Scientist: The site on this ATP-cone domain-containing protein from Candidatus Naiadarchaeales is largely helical and mixes lysine and arginine with greasy and small polar side chains. How does an antibody Fv cover such a surface while accommodating its charges?

The target sequence is: MNVLKRDRSTEAFSSSKLIRGCKRAGCTSTVAKIVAARVRKRAYNRISTSKIRKLAIATIRMYDSRSAKAFAGHKRH

The starting Fv, numbered sequentially along each chain, is: VH: EVQLLESGGGLVQPGGSLRLSCAASGFTFKNYVMAWVRQAPGKGLEWVSLLLNYPPAAYYADSVKGRFTISRDNSKNTLFLQMNRLRVEDTAVYFCVRLKVPGSSSFDLWGRGTLVTVSS VL: DIQMTQSPSTLSASVGDRVTMTCRASQTVNNRLAWYQQKPGKAPKLLIYQADKLESGIPSRFSGSGSGTEFTLTISSLQPDDVATYYCQQYRFDPTFGLGTKVEIK

Predicted structure:
């Protein structure tokens, strides 16, 4: 399954990349794995990185609202 | 009463296989992330494997990756650990464990353990 | 992996004593630390989670403190039932455990 990036290029979905992002936001390893698994399940071919980010934030919030806020505060410039 | 009960341990030669089972009772098994933790005789504790409940996803310690497979059958409230290509270093008591609710995560329920001995 | 160092390895004390033991992580684990009690021939039992929260059903003489890399488990008044080995475990990363502190009564 491929992800559509903001520059319109594609790359394969990476659970590892999402897990690292969740950990940087303060998630435990287990919560990061849960988030990645649930986002992967809801993902589809050519899902945008913006949509992945929204799914991730919503999922992190179910387990760790402080980490969800930190994840949401990460700027993508 | 909430409990976990392991079975399937025993003596096996290096290179052999065993399948461990863990019967859960007294709680809604399908709602919990489950894991295996082992303890070599006279030694400390080592995490072995983790199985997410929703959606299912398995994770392994590097020491067992490619050799062990964690699985579950929610209809039978049972967790499994298939252990292949066993080594002497895998000799341990194996504990089935339940993860406390994610976000406050620790292992809040432990089985009695089952002894696996890998010896020539 | 995150190394967890416990000290002392063995602790001898009298009934009624206040005893403390420490756990050090090789890098910060924030408050993602648990303490377990294990008696000979038995499974570990969760005592403390999130560094300082007492698990339901655990006597109030047990308490935890610390954050980051340094943590302490305290038993305010040692009882005969507390003879055991105590393990710390971090869960910020993939779980790792200390080697334990064995508590004995003099």

Colleague: Every structure and binding outcome here is computed, with no measurement behind it. Initially, heavy-chain L52, P55, Y59 and P102 lie along target K33, I34, A37, R38, K41 and Y63. Light-chain R32 and D94 form salt bridges with target D64 and K33, respectively.

Scientist: What happens with heavy-chain L50H and Y54Q plus light-chain Y91Q?

Colleague: The modelled interaction gets much weaker. Heavy-chain position 54 loses its backbone hydrogen bond to target R38, while the other two positions stay marginal. New hydrogen bonds to target T30 and K23 apparently cannot compensate.

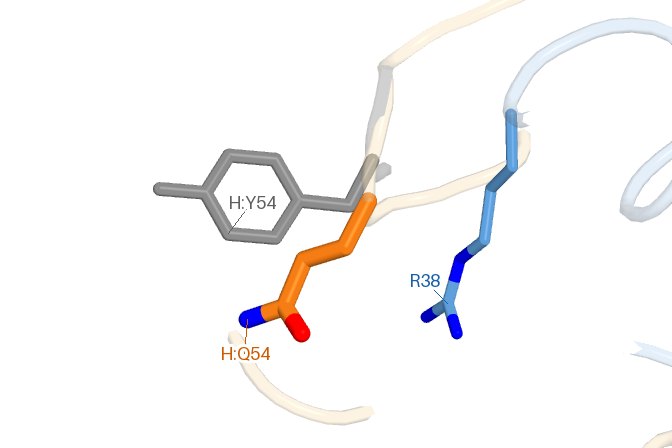
Heavy-chain Y54Q beside target R38, with the old side chain gray, the new one orange and the target blue. Throughout, dashed lines are the polar contacts of just the one model drawn; the text follows the consensus of the predictions, so the two can differ.

Scientist: And heavy-chain Y59W with light-chain F93V and D94E?

Colleague: That step is predicted to weaken binding. Tryptophan still rests against target K33, glutamate keeps aspartate's bonds to target S29 and K33, and valine only grazes S29, as phenylalanine does. These contacts leave the decline unexplained.

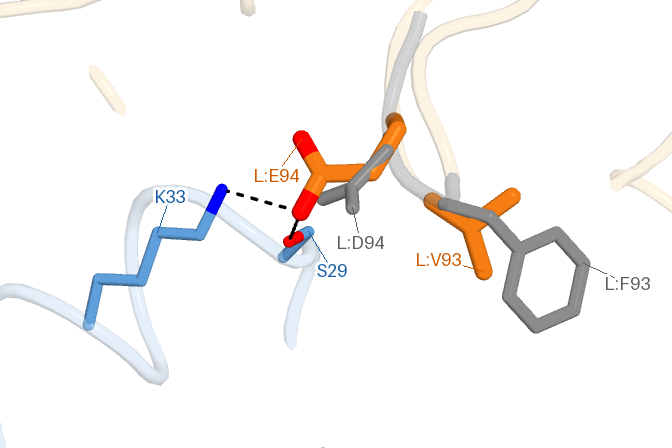
Light-chain D94E and F93V with target S29 and K33.

Scientist: What about heavy-chain L52E and Y54M with light-chain Y91M?

Colleague: Predicted binding weakens sharply, and no reliable pose emerges. Heavy-chain L52 normally covers target K33 and I34, so putting a charge against that isoleucine may be costly, though the other substitutions could contribute.

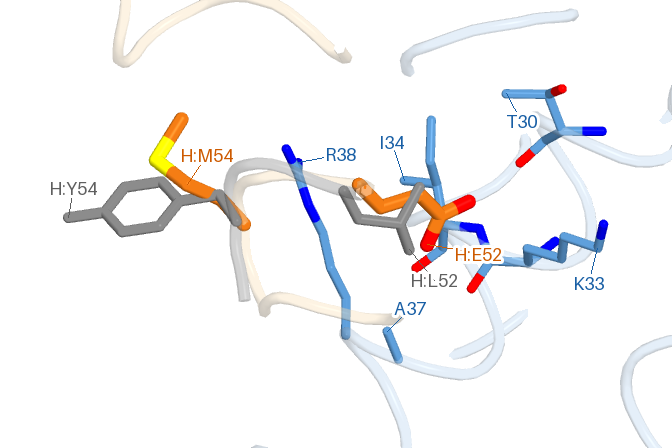
Heavy-chain L52E and Y54M laid onto the parent's pose, near target K33, I34 and R38.

Scientist: Suppose we take heavy-chain L50I and P102F?

Colleague: The modelled interaction gets weaker. In CDR-H3, proline nestles against target I34 and Y63, whereas phenylalanine merely brushes Y63. Isoleucine stays peripheral, and heavy-chain L99 loses its contact with target T30, suggesting that the loop sits differently.

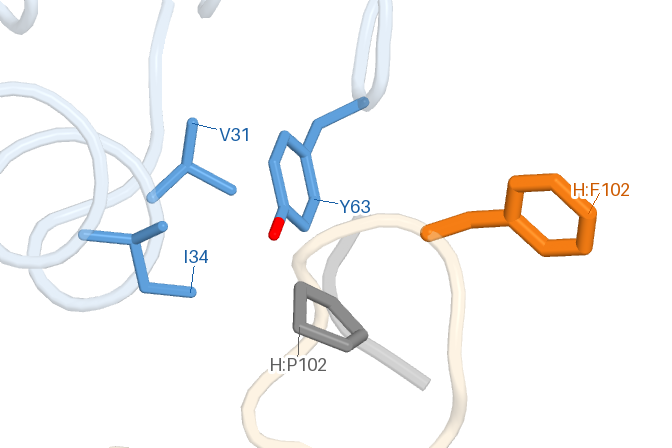
Heavy-chain P102F with target V31, I34 and Y63.

Scientist: How about heavy-chain S104G with light-chain Y91S?

Colleague: Together they are predicted to strengthen binding, and both enter the parent sequence. Neither new residue does more than skim the target around T28. However, heavy-chain V33, L50 and V101 gain contacts with target I34, T30 and Y63, respectively, while heavy-chain P102 leaves I34. Smaller side chains may let their neighbours settle closer.

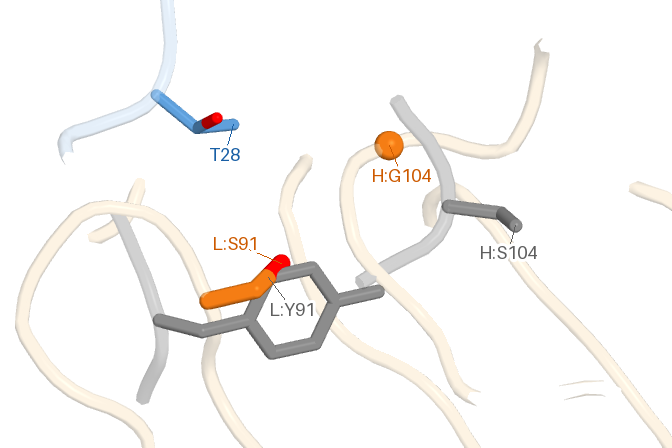
Light-chain Y91S and heavy-chain S104G near target T28.

Scientist: From there, what do heavy-chain Y59A, P102L and S105L do?

Colleague: They are predicted to weaken binding greatly, leaving the pose uncertain. In the parent, these positions meet target K33, Y63 and T28, respectively. Alanine lacks tyrosine's broad face, and leucine cannot reproduce serine's side-chain hydrogen bonding to T28, so several losses may add up.

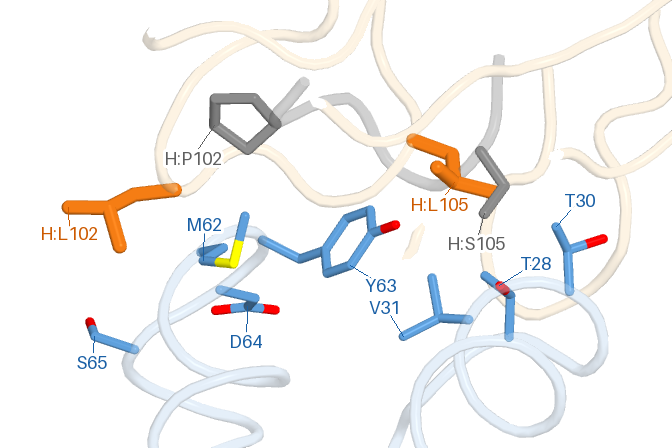
Heavy-chain S105L and P102L near target T28, T30 and Y63.

Scientist: And heavy-chain N53F, Y54L and G103F?

Colleague: The modelled interaction becomes far weaker. Phenylalanine at 53 stays marginal, while that at 103 gains a backbone hydrogen bond with target Y63. But position 54 loses its hold on target R38 and K41, and heavy-chain S105 its hydrogen bond to target T28. Added hydrophobic bulk seems a poor exchange for those contacts.

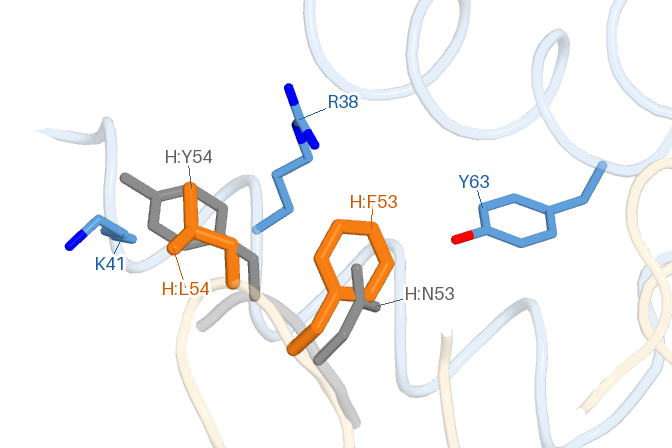
Heavy-chain Y54L and N53F with target R38, K41 and Y63.

Scientist: What comes of heavy-chain P55S and P102F with light-chain R32L?

Colleague: A large weakening is predicted. Serine abandons proline's seat against target A37, R38 and K41, although phenylalanine keeps contact with target Y63. Leucine still touches target T28 but cannot supply arginine's salt bridge to target D64 or hydrogen bond to the G26 backbone. Both chains lose plausible anchors.

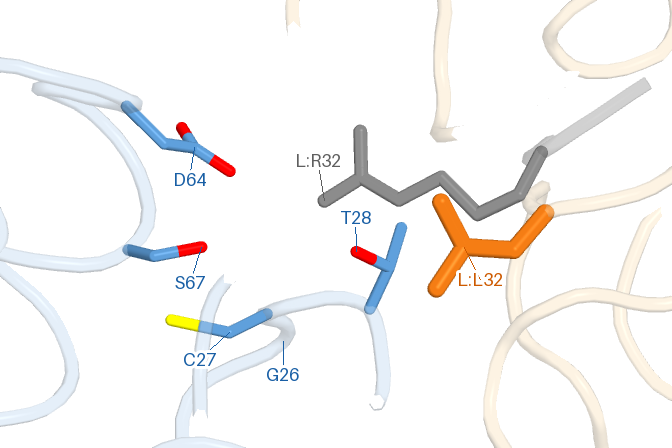
Light-chain R32L near target G26, T28 and D64.

Scientist: Take heavy-chain P102G with light-chain S91Y and R92Y.

Colleague: This step is predicted to weaken binding. The tyrosines add contacts with target T28 and K23, but glycine hardly reaches target Y63, and heavy-chain V101 also leaves that ring. Uncovering it may outweigh the light-chain gains.

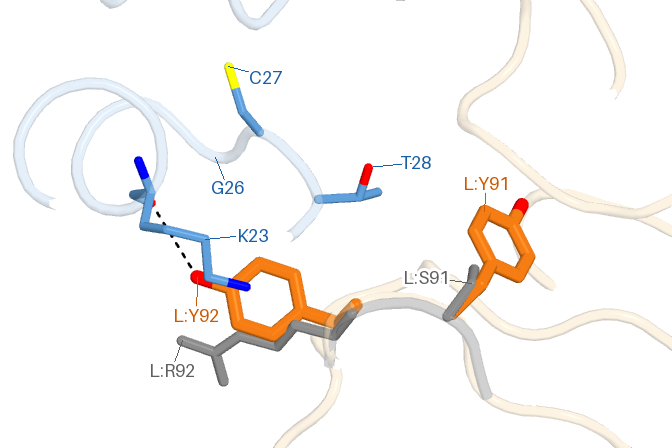
Light-chain R92Y and S91Y beside target K23, G26, C27 and T28.

Scientist: What about heavy-chain N53P and Y59K?

Colleague: The modelled interaction weakens markedly. Proline, like asparagine, is only loosely near target R38 and Y63. Lysine keeps tyrosine's contact with target K33 but brings two positive charges together, so repulsion is a likely contributor.

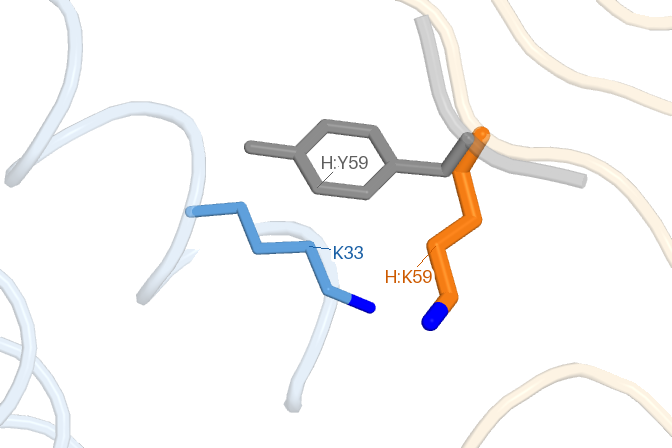
Heavy-chain Y59K next to target K33.

Scientist: And heavy-chain L50S with L52F?

Colleague: Binding is predicted to be much weaker. Serine gives up leucine's contact with target T30. Phenylalanine reaches T30 as well as target K33 and I34, yet heavy-chain P102 slips off target Y63. The larger ring may be unsettling the fit.

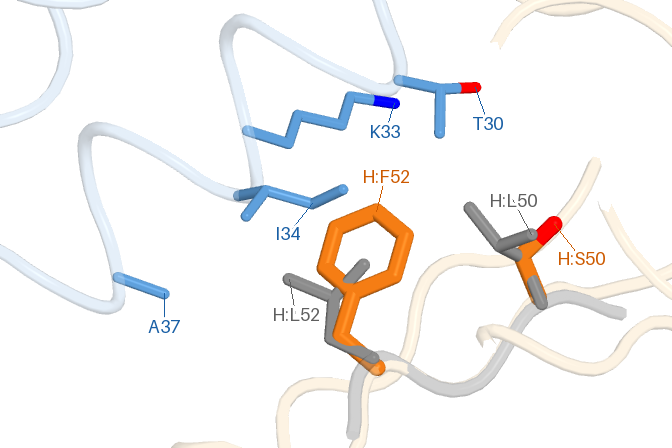
Heavy-chain L52F and L50S with target T30, K33, I34 and A37.

Scientist: How do heavy-chain L50T and L52M compare with the parent?

Colleague: The modelled interaction gets weaker, though less severely than in the previous step. Methionine preserves the contacts with target K33 and I34, but threonine misses target T30, and heavy-chain P102 again leaves target Y63. The leucine pair seems better shaped for this patch.

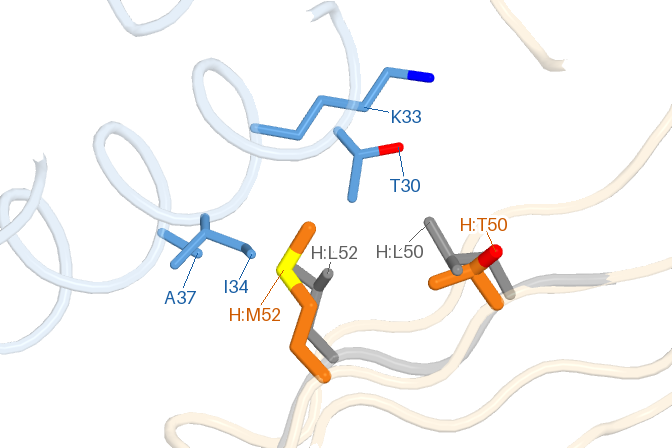
Heavy-chain L52M and L50T with target T30, K33, I34 and A37.

Scientist: What happens with light-chain S91A and R92K?

Colleague: Predicted binding is essentially unchanged, so the parent sequence stays. Alanine is as peripheral as serine. Position 92 keeps its hydrogen bond with target S29, which joins backbone to backbone and so needs no particular side chain.

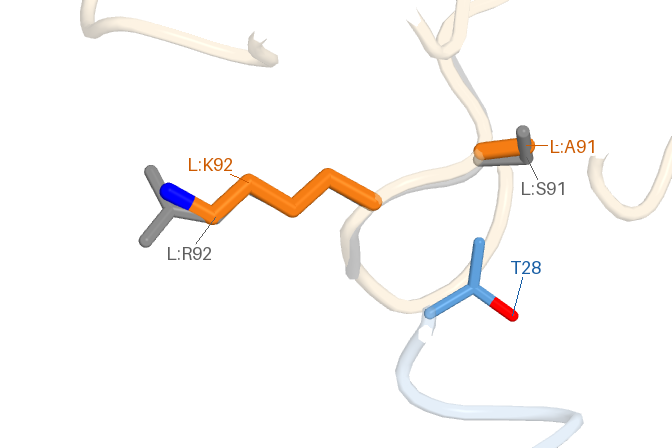
Light-chain R92K and S91A near target T28.

Scientist: And heavy-chain Y59H with S105R?

Colleague: They are predicted to weaken binding substantially, with no trustworthy pose. Histidine offers target K33 a smaller ring, and arginine may be too large for serine's place against target T28, but both explanations are tentative.

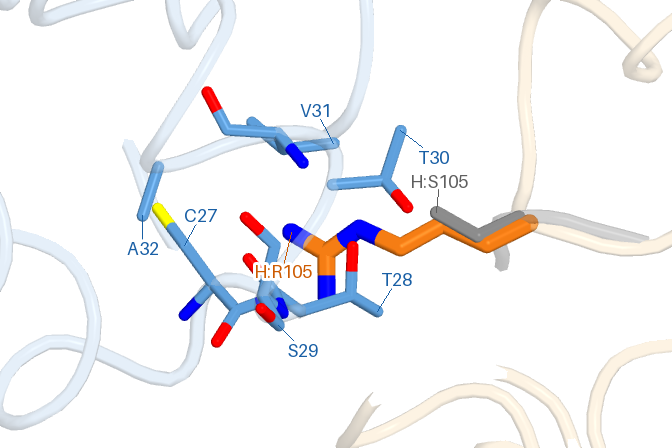
Heavy-chain S105R laid onto the parent's pose, near target T28, S29 and T30.

Scientist: Consider heavy-chain S105G with light-chain R32K and D94A.

Colleague: The modelled interaction stays about level, and the parent is retained. Lysine preserves arginine's contacts with target G26, T28 and D64. Alanine loses the salt bridge to target K33, and glycine the hydrogen bond to T28. New backbone hydrogen bonds from heavy-chain G103 and G104 to target Y63 and T28 may compensate.

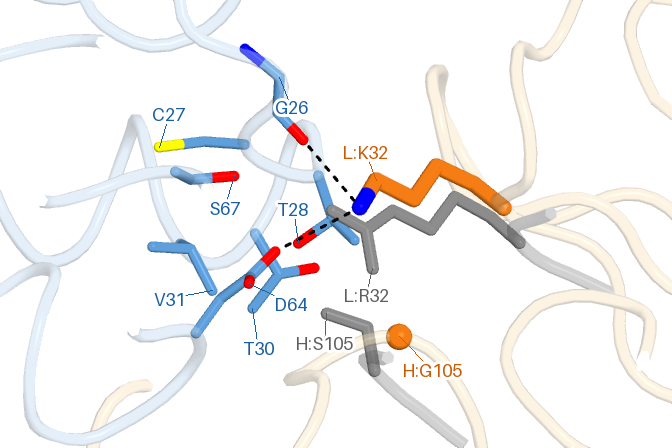
Light-chain R32K and heavy-chain S105G near target G26, T28 and D64.

Scientist: What about heavy-chain Y59F, G104R and S105G?

Colleague: That combination is predicted to weaken binding. Phenylalanine retains target K33, and the backbone at 104 takes over hydrogen bonding to target T28 from position 105. Arginine lies against target V31 and Y63, but heavy-chain V101 and P102 lose Y63, and heavy-chain V33 loses target I34. The newcomer may displace more than it adds.

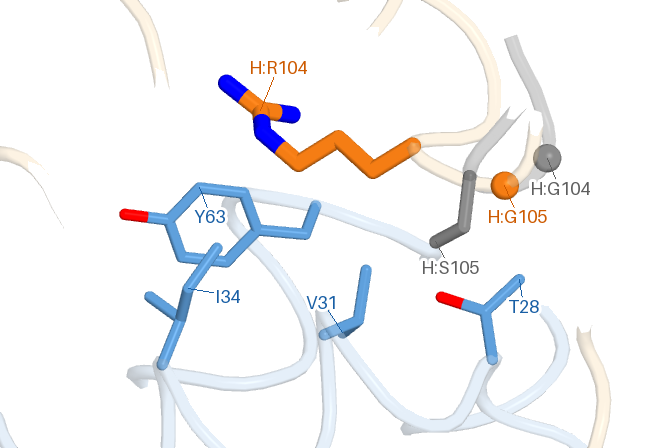
Heavy-chain G104R and S105G near target T28, V31, I34 and Y63, with the old binder laid onto the new pose.

Scientist: And heavy-chain N53D and P102K with light-chain R92F?

Colleague: The modelled interaction gets stronger, and all three join the parent sequence. Aspartate turns a marginal contact into a salt bridge with target R38, while lysine keeps proline's contact with target Y63. Phenylalanine spreads over target K23, G26 and C27, keeping the backbone bond to S29 and adding one to K23. Heavy-chain V101 also picks up target I34, though some other heavy-chain contacts lapse. Charge pairing and broader coverage plausibly help, but no substitution can be credited alone.

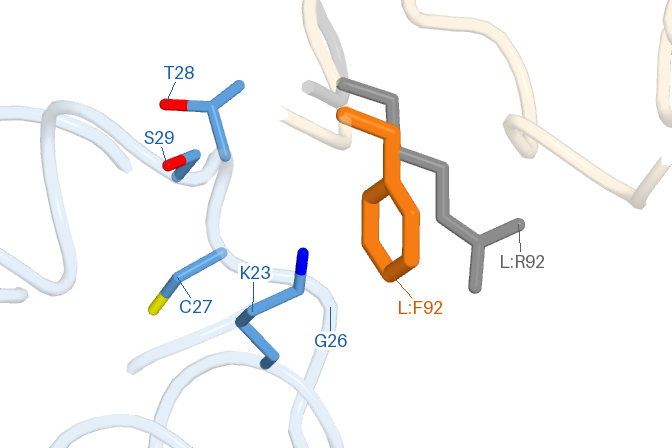
Light-chain R92F with target K23, G26, C27, T28 and S29.

Scientist: What follows from heavy-chain P55G and V101L with light-chain D94Y?

Colleague: Predicted binding weakens greatly. Leucine keeps valine's contacts with target I34 and Y63, but glycine vacates target A37, R38 and K41, and tyrosine forfeits aspartate's bonds to target S29 and K33. Heavy-chain Y54 leans into the vacancy while losing its backbone hydrogen bond to R38. Since an earlier variant tolerates losing the aspartate, I suspect the missing proline, without proof.

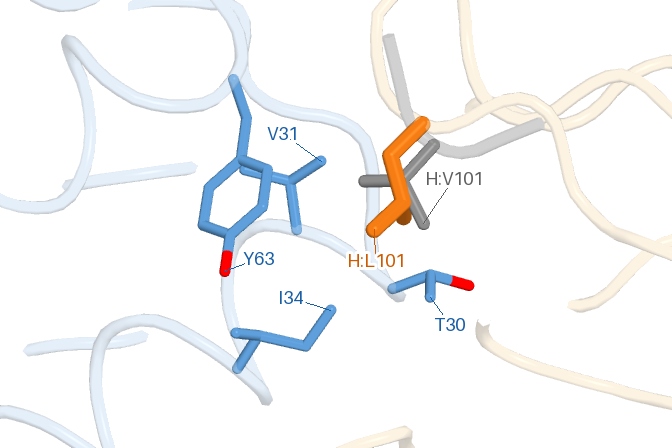
Heavy-chain V101L near target T30, V31, I34 and Y63.

Scientist: Which design comes out best overall?

Colleague: The one carrying heavy-chain N53D, P102K and S104G with light-chain Y91S and R92F. It is predicted to bind more strongly than the start, with a confidently modelled interface.

Its sequence is: VH: EVQLLESGGGLVQPGGSLRLSCAASGFTFKNYVMAWVRQAPGKGLEWVSLLLDYPPAAYYADSVKGRFTISRDNSKNTLFLQMNRLRVEDTAVYFCVRLKVKGGSSFDLWGRGTLVTVSS VL: DIQMTQSPSTLSASVGDRVTMTCRASQTVNNRLAWYQQKPGKAPKLLIYQADKLESGIPSRFSGSGSGTEFTLTISSLQPDDVATYYCQQSFFDPTFGLGTKVEIK

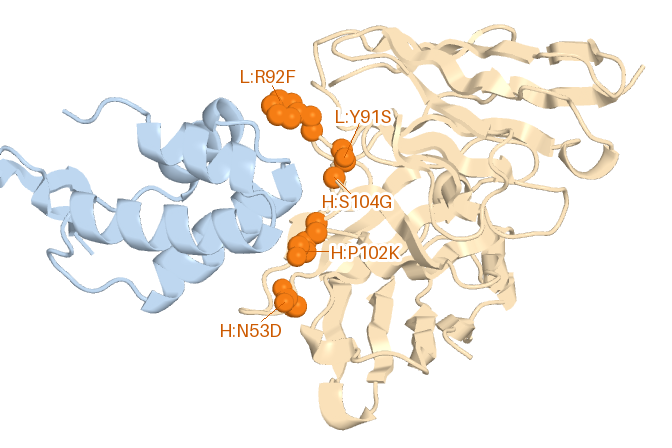
The final complex, with the target pale blue, the binder pale orange and side chains that differ from the start as orange spheres.

Scientist: So what does this target want from a binder?

Colleague: The predictions favor compact nonpolar residues along its helical face: heavy-chain L52 against target K33 and I34, heavy-chain P55 against target A37, R38 and K41, and heavy-chain V101 against target I34 and Y63. They also favor keeping heavy-chain Y54 by target R38 and heavy-chain Y59 over target K33.

Around these, they favor complementary charges, with heavy-chain D53 facing target R38 and a basic residue at light-chain 32 facing target D64. Light-chain D94 pairs with target K33 but appears more negotiable. The best design also lays light-chain F92 over target K23, G26 and C27, and keeps heavy-chain 104 and 105 and light-chain 91 small near target T28.

Because the substitutions come in groups, each preference is an inference. Still, the predictions argue against crowding target T28, placing positive charge beside target K33, or stripping away the CDR-H2 leucines, tyrosines and proline that line the helix.